Mutating a minibinder against a Verruc_Plancto-restricted protein

The target is a Verruc_Plancto-restricted protein from a Verrucomicrobiota bacterium.

Target sequence: MPDEKFTTAVENIIARDQRYHPDSYDFVQSALIYTQEKIKQTRGKIGHVSGQELLEGIKEYALNEFASMATMVFAEWGITRCEDFAEIVFNMVEEGMLSKTDQDSKEDFRKGFDFYEAFTKPFLPPSKR

Starting binder sequence: MSPEEREAIKKFAKFLRRKAKELSEEFLQTDDDDEEERRRLLKEFLRFYSELRKIRRKLRAAQ

In silico complex, binder last:
Amino acid sequence: MPDEKFTTAVENIIARDQRYHPDSYDFVQSALIYTQEKIKQTRGKIGHVSGQELLEGIKEYALNEFASMATMVFAEWGITRCEDFAEIVFNMVEEGMLSKTDQDSKEDFRKGFDFYEAFTKPFLPPSKR
Amino acid sequence: MSPEEREAIKKFAKFLRRKAKELSEEFLQTDDDDEEERRRLLKEFLRFYSELRKIRRKLRAAQ
Repeated sequence: MPDEKFTTAVENIIARDQRYHPDSYDFVQSALIYTQEKIKQTRGKIGHVSGQELLEGIKEYALNEFASMATMVFAEWGITRCEDFAEIVFNMVEEGMLSKTDQDSKEDFRKGFDFYEAFTKPFLPPSKR
Repeated sequence: MSPEEREAIKKFAKFLRRKAKELSEEFLQTDDDDEEERRRLLKEFLRFYSELRKIRRKLRAAQ
């Protein structure tokens, strides 16, 4: 996708939904690409990425990119729960940046990982875990 | 984009990622109670990361 086209699409989303920082959309797109590549390496081919597979990919990718800062980065972007990733993904689908199947729903994200357990607890000293 | 421009952009992306990684390591060593220093590190991290994201999009678009 051309850079200008991506930027315009995000601007269209922000015009109607200001909950999430523009960089969060680029992050989620990159996390999806990461997830697709990991699935390809593990299974030998790319298939449909479920909401739960995307959430696991987001967790791994966020730890790779942000390490100990992940929770603070996400908070700055307006993201404090996995349901926020659902809102971002579905905004991107509505704008034509991503595709979904009829099986995909925001409910897939409701039972996602806990941010404290994923992004804070691993970086605490052993005495505070 | 020329091969020379692509290589220069890749080197700058590596520099930005290295700086962001150094800040995340510094953040880990910062006292939990030092909110001012932790916010400063976060702001610097996000400054480098935002530029890195722009560059990565540019590299993908040129393929």

All structures and effects on binding described here are computed, not measured, and may be mistaken.

What does F27N/D32S/R57W do to the starting binder? This mutant is predicted to bind much more weakly, so the starting design remains the parent, the best design so far. In the parent, binder F27 rests against target S68, M69 and M72, while binder R57 forms salt bridges with target D3 and D26. D32, in the binder's loop, only grazes target K128. The mutant cannot be placed reliably on the target. Losing both a nonpolar contact and a charged anchor is a plausible cause, but their effects cannot be separated.

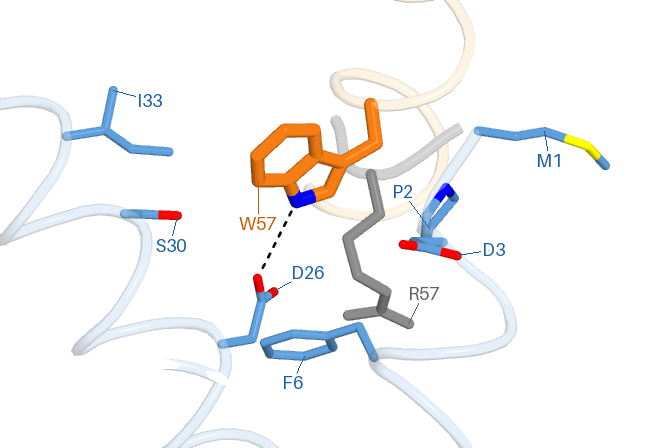
R57W near target D3, F6 and D26, with the old side chain in gray, the new one in orange and target residues in blue. Here and below, any dashes link polar atoms that lie close in one sampled model; the discussion ignores those that don't recur across predictions.

How does A61P, near the end of the binder's second helix, fare? It is computed to be unfavorable. Neither alanine nor proline keeps a steady contact with the target, so the contacts do not explain the result. Proline lacks the backbone NH needed for helical hydrogen bonding and may disturb the end of the helix.

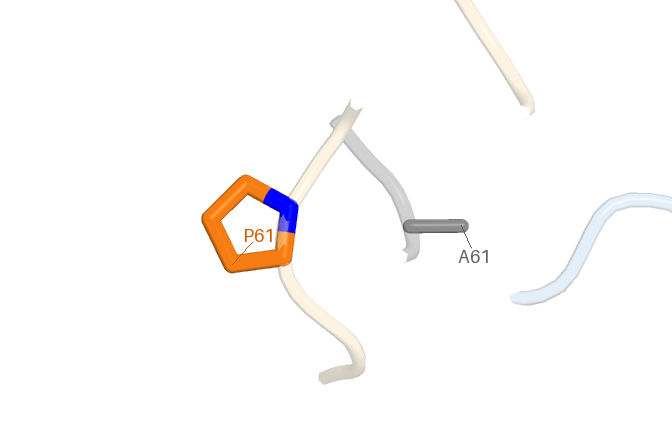
A61P, with the old binder laid onto the new pose and no target residue close enough to draw.

What happens with F45I/R57Y, both in the second helix? Predicted binding is much weaker, and no dependable bound structure emerges. The parent's F45 lies against a hydrophobic patch of target F66, M69 and V73, and isoleucine offers a smaller, differently shaped side chain. Tyrosine cannot replace the salt bridges from binder R57 to target D3 and D26. Since both mutants lacking R57 have fared badly, suspicion falls on that loss, although neither isolates it.

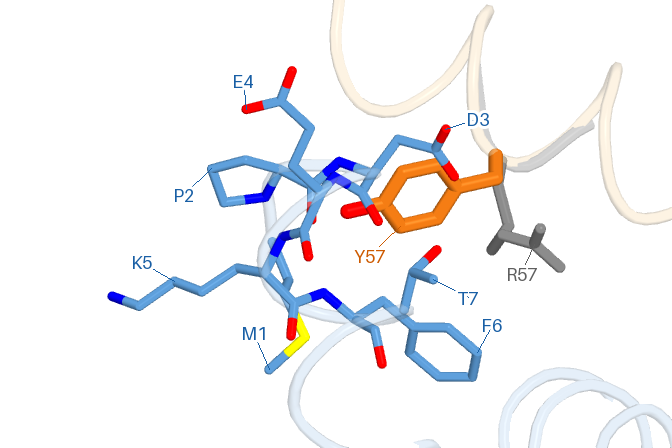
R57Y laid onto the parent's pose, near target residues M1 through T7.

How does L46E/Y49V compare with the parent? It is predicted to bind more weakly. Binder L46 sits against target V73 and E76, whereas glutamate only brushes V73 and W77. Binder Y49 spans target E65, F66 and W77, of which valine reaches only F66. Binder R53 gains a contact with target W77, but the likely net effect is thinner packing, along with a negative charge near an already acidic surface.

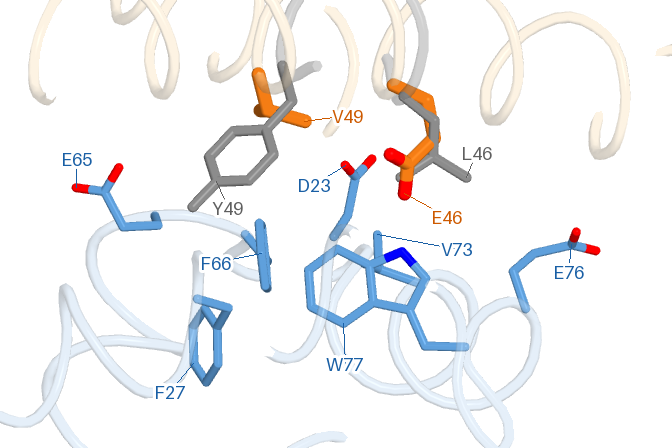
Y49V and L46E among target E65, F66, V73, E76 and W77.

What is the effect of R17D/R39N/F45M? Predicted binding is about the same, and the parent is kept. Binder R17 and R39 give up their salt bridges to target E65 and E76, respectively, and the new aspartate sits near the like charge of E65. Methionine at binder position 45 retains target F66 and M69 but not V73. New hydrogen bonds from binder K21 and S24 to the target backbone may compensate, or the two salt bridges may simply contribute little.

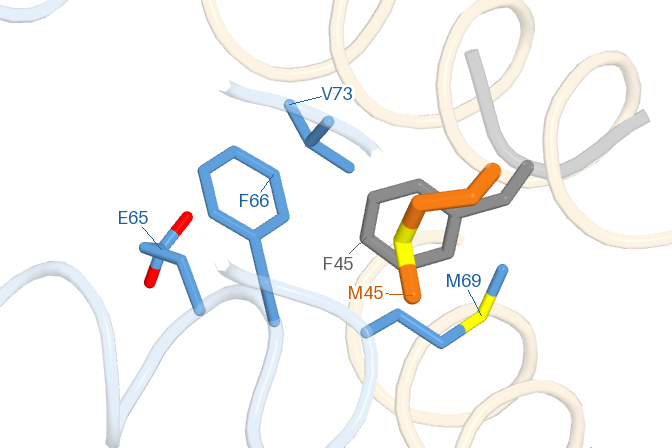
F45M beside target E65, F66, M69 and V73.

What comes of A20I/F27I, in the first helix? This mutant is predicted to bind more tightly and becomes the parent. Binder I27 keeps target M69 and M72 but lets go of S68, while position 20 has no steady target contact before or after. Elsewhere, binder S50 gains a hydrogen bond to target D23, binder L42 meets target E76, and target E65 trades a salt bridge with binder R17 for one with R53. The helices may settle differently against the target, though neither mutation can be credited alone.

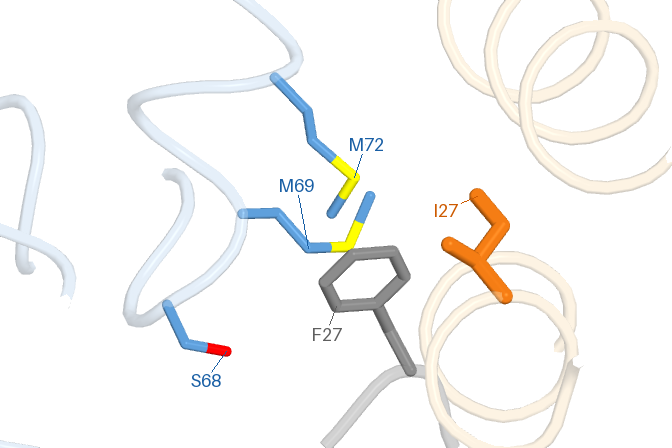
F27I next to target S68, M69 and M72.

What does R53A do in this new parent? The mutation is computed to be favorable and is carried forward. Binder R53 makes salt bridges with target D26 and E65 and hydrogen bonds with target S30 and Y61, whereas alanine scarcely reaches D26. Those local losses do not explain a gain. Farther away, however, binder R17 recovers its salt bridge to target E65, and binder S24 forms hydrogen bonds involving the backbone with target F66 and S68. Perhaps fitting a long, charged side chain here, stripped of its water, costs more than its bonds repay.

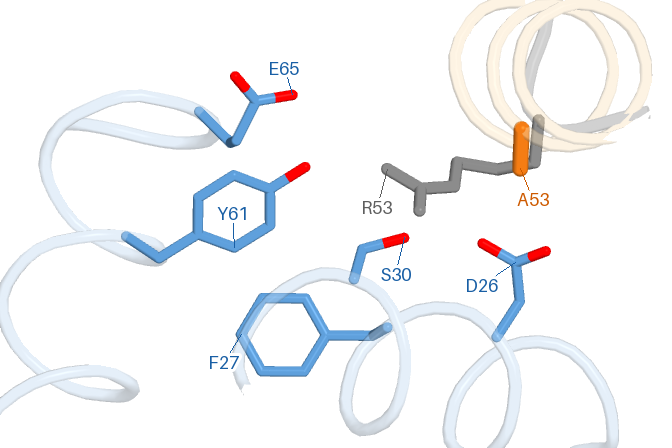
R53A with target D26, F27, S30, Y61 and E65.

Where does L28T/L46F/R60W leave the design? It is predicted to bind far more weakly. Binder position 28 goes from packing against target S68 to skimming it. Binder F46 keeps leucine's partners, target V73, E76 and W77, and binder W60 still meets target I33. Meanwhile, binder S24 loses both hydrogen bonds and binder I27 loses target M72. The two bulky rings may shift the binder enough to loosen its first helix, but the threonine could also contribute.

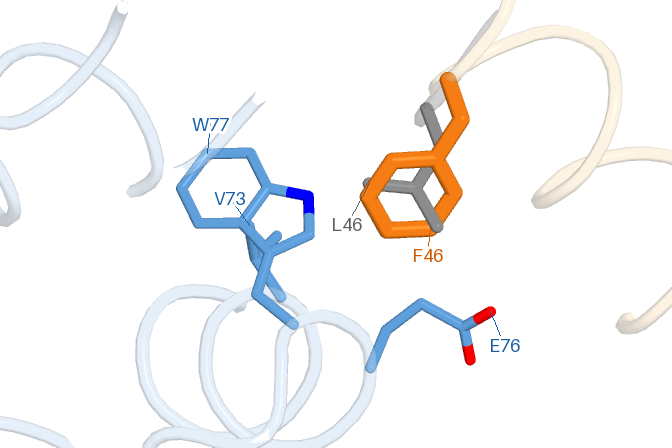
L46F against target V73, E76 and W77.

How does the binder respond to R17N/R56Y? The pair is computed to be unfavorable. Both binder arginines form salt bridges with target E65; R17 also hydrogen-bonds to the backbone of target N64, and R56 to target Y61. Neither replacement holds a steady contact, and binder S24 again loses its hydrogen bonds. Because an earlier mutant tolerates losing R17, the likelier cause is the loss of R56, or of both positive charges together.

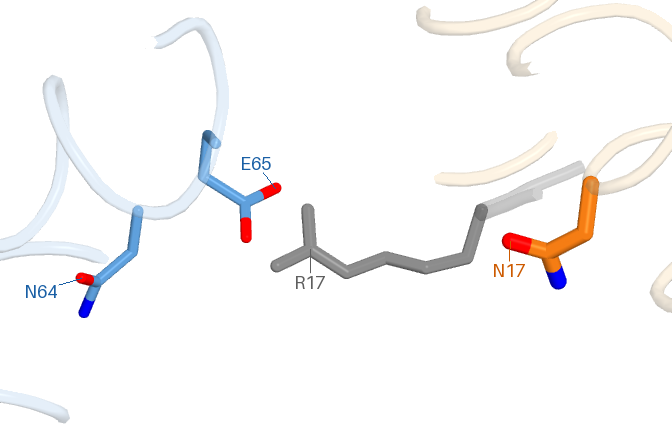
R17N near target N64 and E65.

What about L16H, in the first helix? Weaker binding is predicted. Neither side chain has a lasting contact with the target, and the mutant even adds packing from binder I27 and L42 to target S68 and M69, respectively. The contacts therefore offer no explanation. One possibility is that leucine supports the binder's own fold better than the more polar histidine does.

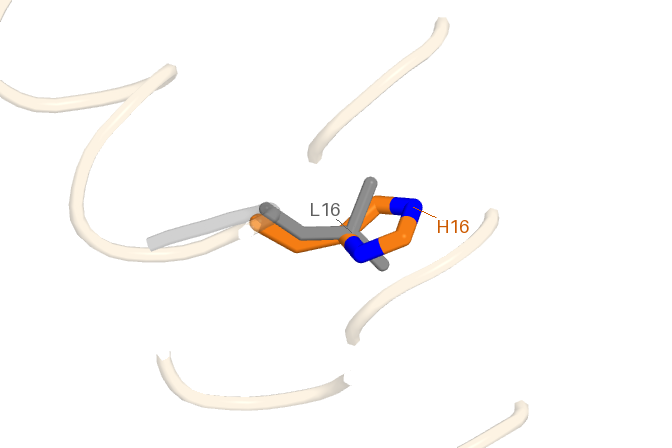
L16H, with no target residue near enough to be shown.

What follows from L46D/Y49F/R57K? The combination is computed to be strongly unfavorable, and the mutant's position on the target is uncertain. Aspartate puts a short, charged group where binder L46 covers target V73, E76 and W77. Phenylalanine keeps the ring of binder Y49 but drops its hydroxyl. Lysine keeps the charge of binder R57 but lacks the broad guanidinium group that engages target D3 and D26. Any of these may matter, and L46D echoes the earlier setback involving L46E.

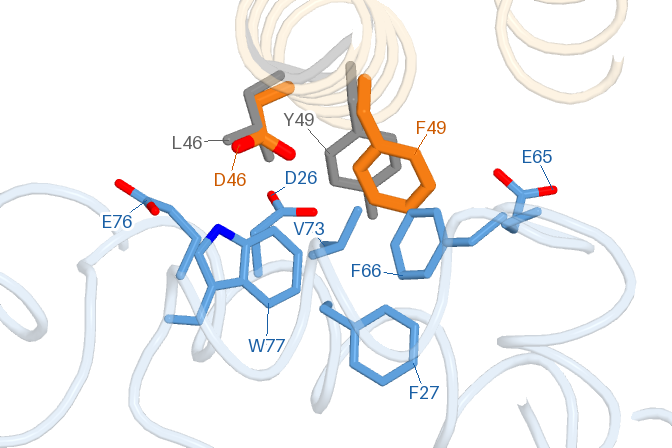
Y49F and L46D laid onto the parent's pose, near target F66, V73, E76 and W77.

How does S24A/I27H/F45V turn out? Tighter binding is predicted, and all three mutations pass into the parent. Binder H27 retains target M69 and M72 and adds both packing and a hydrogen bond with S68. Binder A24 keeps the backbone hydrogen bond to target S68 while losing serine's bond to F66. Binder V45 holds target F66 and M69 without reaching V73, and binder Y49 and A53 now rest on target F27 and D26, respectively. Histidine seems suited to a spot where methionines adjoin a serine, and smaller side chains may allow a closer fit, but the credit belongs to the set.

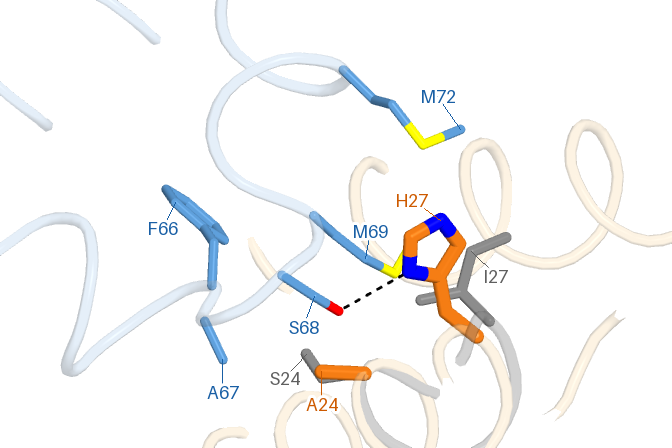
I27H and S24A beside target F66, A67, S68, M69 and M72.

What does I20L/L28M bring? Computed binding is essentially unchanged, so neither mutation is kept. Binder position 20 stays at the fringe of target E65, and methionine at 28 meets the same target residues as leucine, S68 and F123. Both swaps preserve hydrophobic character and add no new partner.

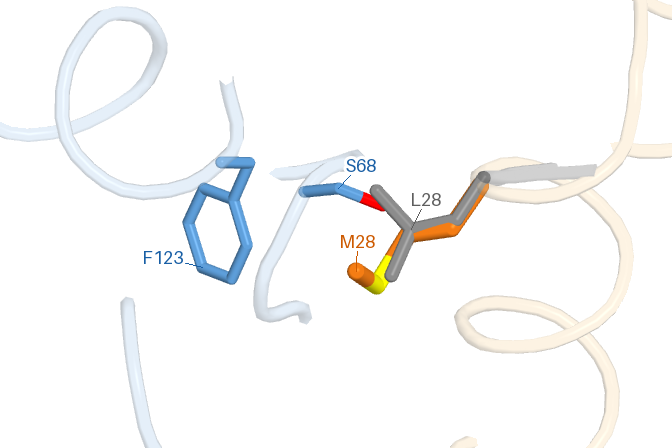
L28M with target S68 and F123.

How does R17K fare on its own? It is computed to be neutral, and the parent stands. Binder R17 forms a salt bridge with target E65, whereas lysine makes only glancing contact. With no other mutation involved, this is the clearest sign that the bridge adds little.

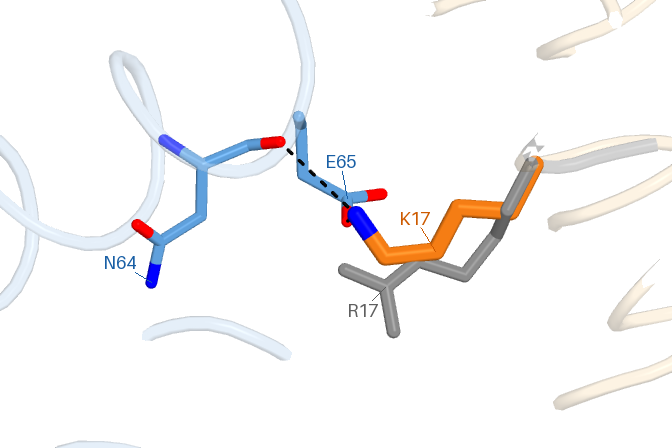
R17K beside target N64 and E65.

And what of R17K/A24Q/H27N? This mutant is predicted to bind about as well as the parent and is not adopted. Binder K17 has no steady partner, binder N27 retains only target M69, and binder L28 slips off target S68. Binder position 24 loses its bond to S68, but glutamine hydrogen-bonds to the backbone of target E65 and lies against F66 and A67. Gains at 24 may offset losses at 27.

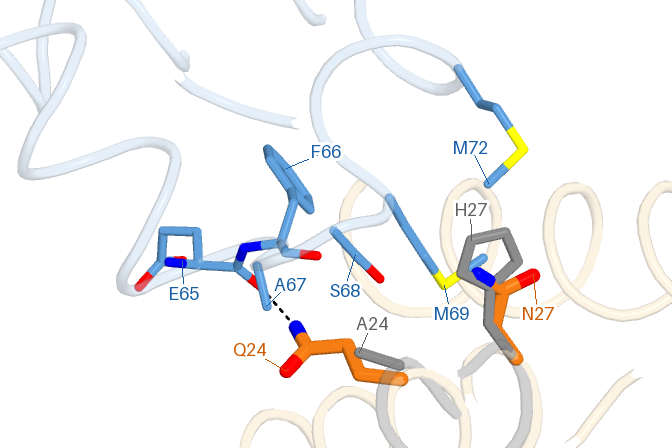
A24Q and H27N along target E65 through M69, and M72.

What results from R17K/L42F? Predicted binding holds level, leaving the parent in place. Lysine again gives up the salt bridge to target E65. Binder F42 adds target M69 to leucine's partners M72, V73 and E76, and binder K21 and R57 gain hydrogen bonds to target N64 and T7, respectively. However, binder A24 and H27 lose their hold on target S68, so the mutant appears to exchange one set of contacts for another.

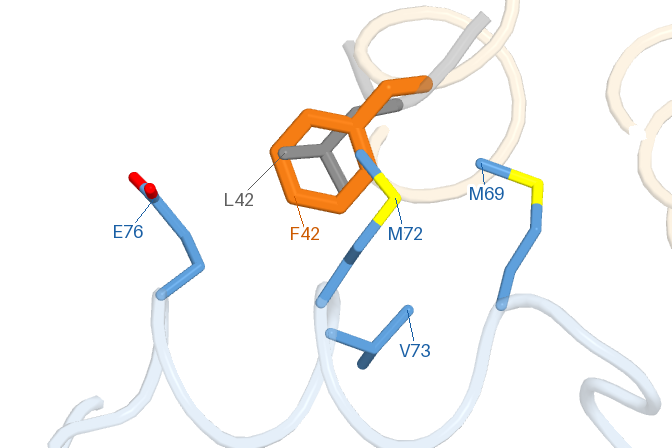
L42F among target M69, M72, V73 and E76.

How does L28V affect the design? It makes no clear difference to predicted binding and is not carried forward. Binder L28 nestles against target S68 and F123, which the shorter valine hardly reaches. Close packing at this position therefore seems dispensable.

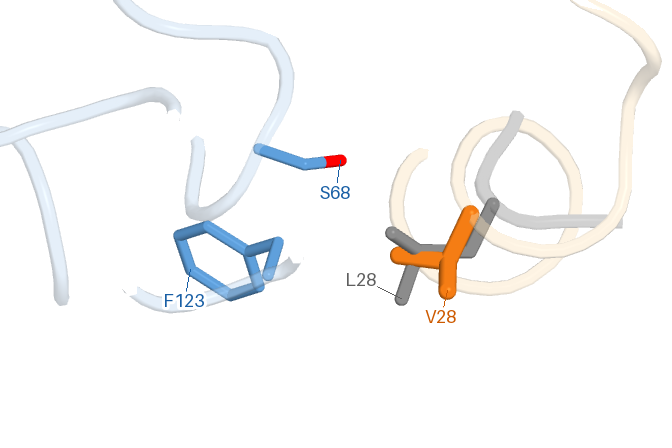
L28V near target S68 and F123.

What is the outcome of S50N/R57I? The mutant is predicted to bind more weakly. Binder N50 preserves serine's hydrogen bond to target D23 and adds packing there. Binder I57 still touches target D3 and F6 but cannot form the salt bridges to D3 and D26. Among other shifts, binder Y49 gains a hydrogen bond to target D26, while binder A24 and R56 lose theirs to target S68 and Y61. Losing the arginine is the likelier cause, in keeping with the other mutants at position 57.

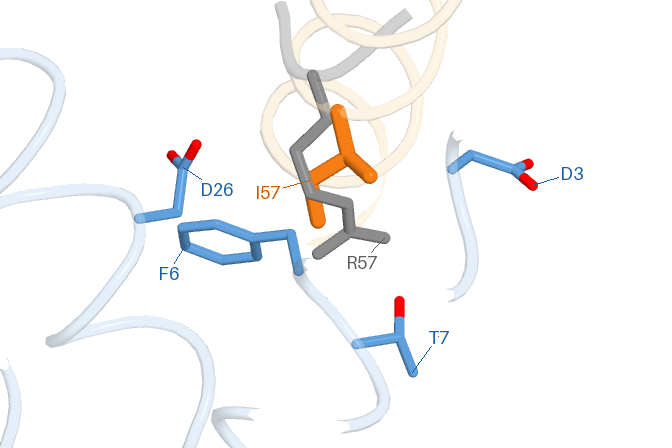
R57I with target D3, F6, T7 and D26.

How does V45L/S50H compare? It is predicted to bind much as the parent does, and the parent is retained. Binder L45 covers target F66 and M69 just as valine does, and binder H50 maintains the hydrogen bond to target D23 while also leaning against it. Both positions seem to accept a larger side chain that does the same job.

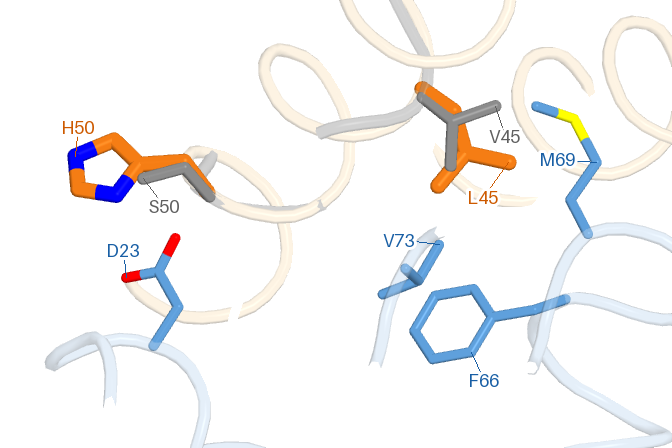
V45L and S50H near target D23, F66, M69 and V73.

The best design overall carries A20I/S24A/F27H/F45V/R53A. It is predicted to bind much more tightly than the starting binder, and its interface is modelled with confidence.

Final binder sequence: MSPEEREAIKKFAKFLRRKIKELAEEHLQTDDDDEEERRRLLKEVLRFYSELAKIRRKLRAAQ

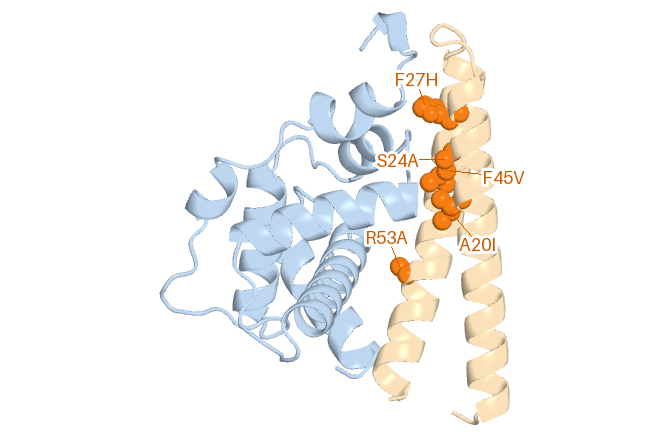
The whole final complex, with the target in pale blue, the binder in pale orange and side chains that differ from the start as orange spheres.

The predictions favor a binder that covers the target's hydrophobic patch and pairs selected arginines with the acids beside it. The most consistent case is for binder R57, which bridges target D3 and D26. Every mutant replacing it, even with lysine, is computed to be unfavorable, although each carries other mutations. Binder R56, facing target E65 and Y61, also looks worth keeping. Not every salt bridge helps: binder R17 is replaceable, and alanine is favored over arginine at 53.

On the patch formed by target F66, M69, M72, V73 and W77, the predictions favor keeping binder L46 and Y49, again on evidence from combined mutations. Binder position 42 accepts leucine or phenylalanine, and 45 needs no more than valine or leucine. Around target S68, the favored combination is binder A24 and H27, though glutamine and asparagine together do about as well and position 28 is tolerant. At binder position 50, serine or histidine supplies a hydrogen bond to target D23.

The predictions argue against acidic residues at binder position 46 and against the combination that puts bulky rings at 46 and 60. They also disfavor histidine at 16 and proline at 61, where the binder has no steady target contact in those mutants and its own fold may be what suffers.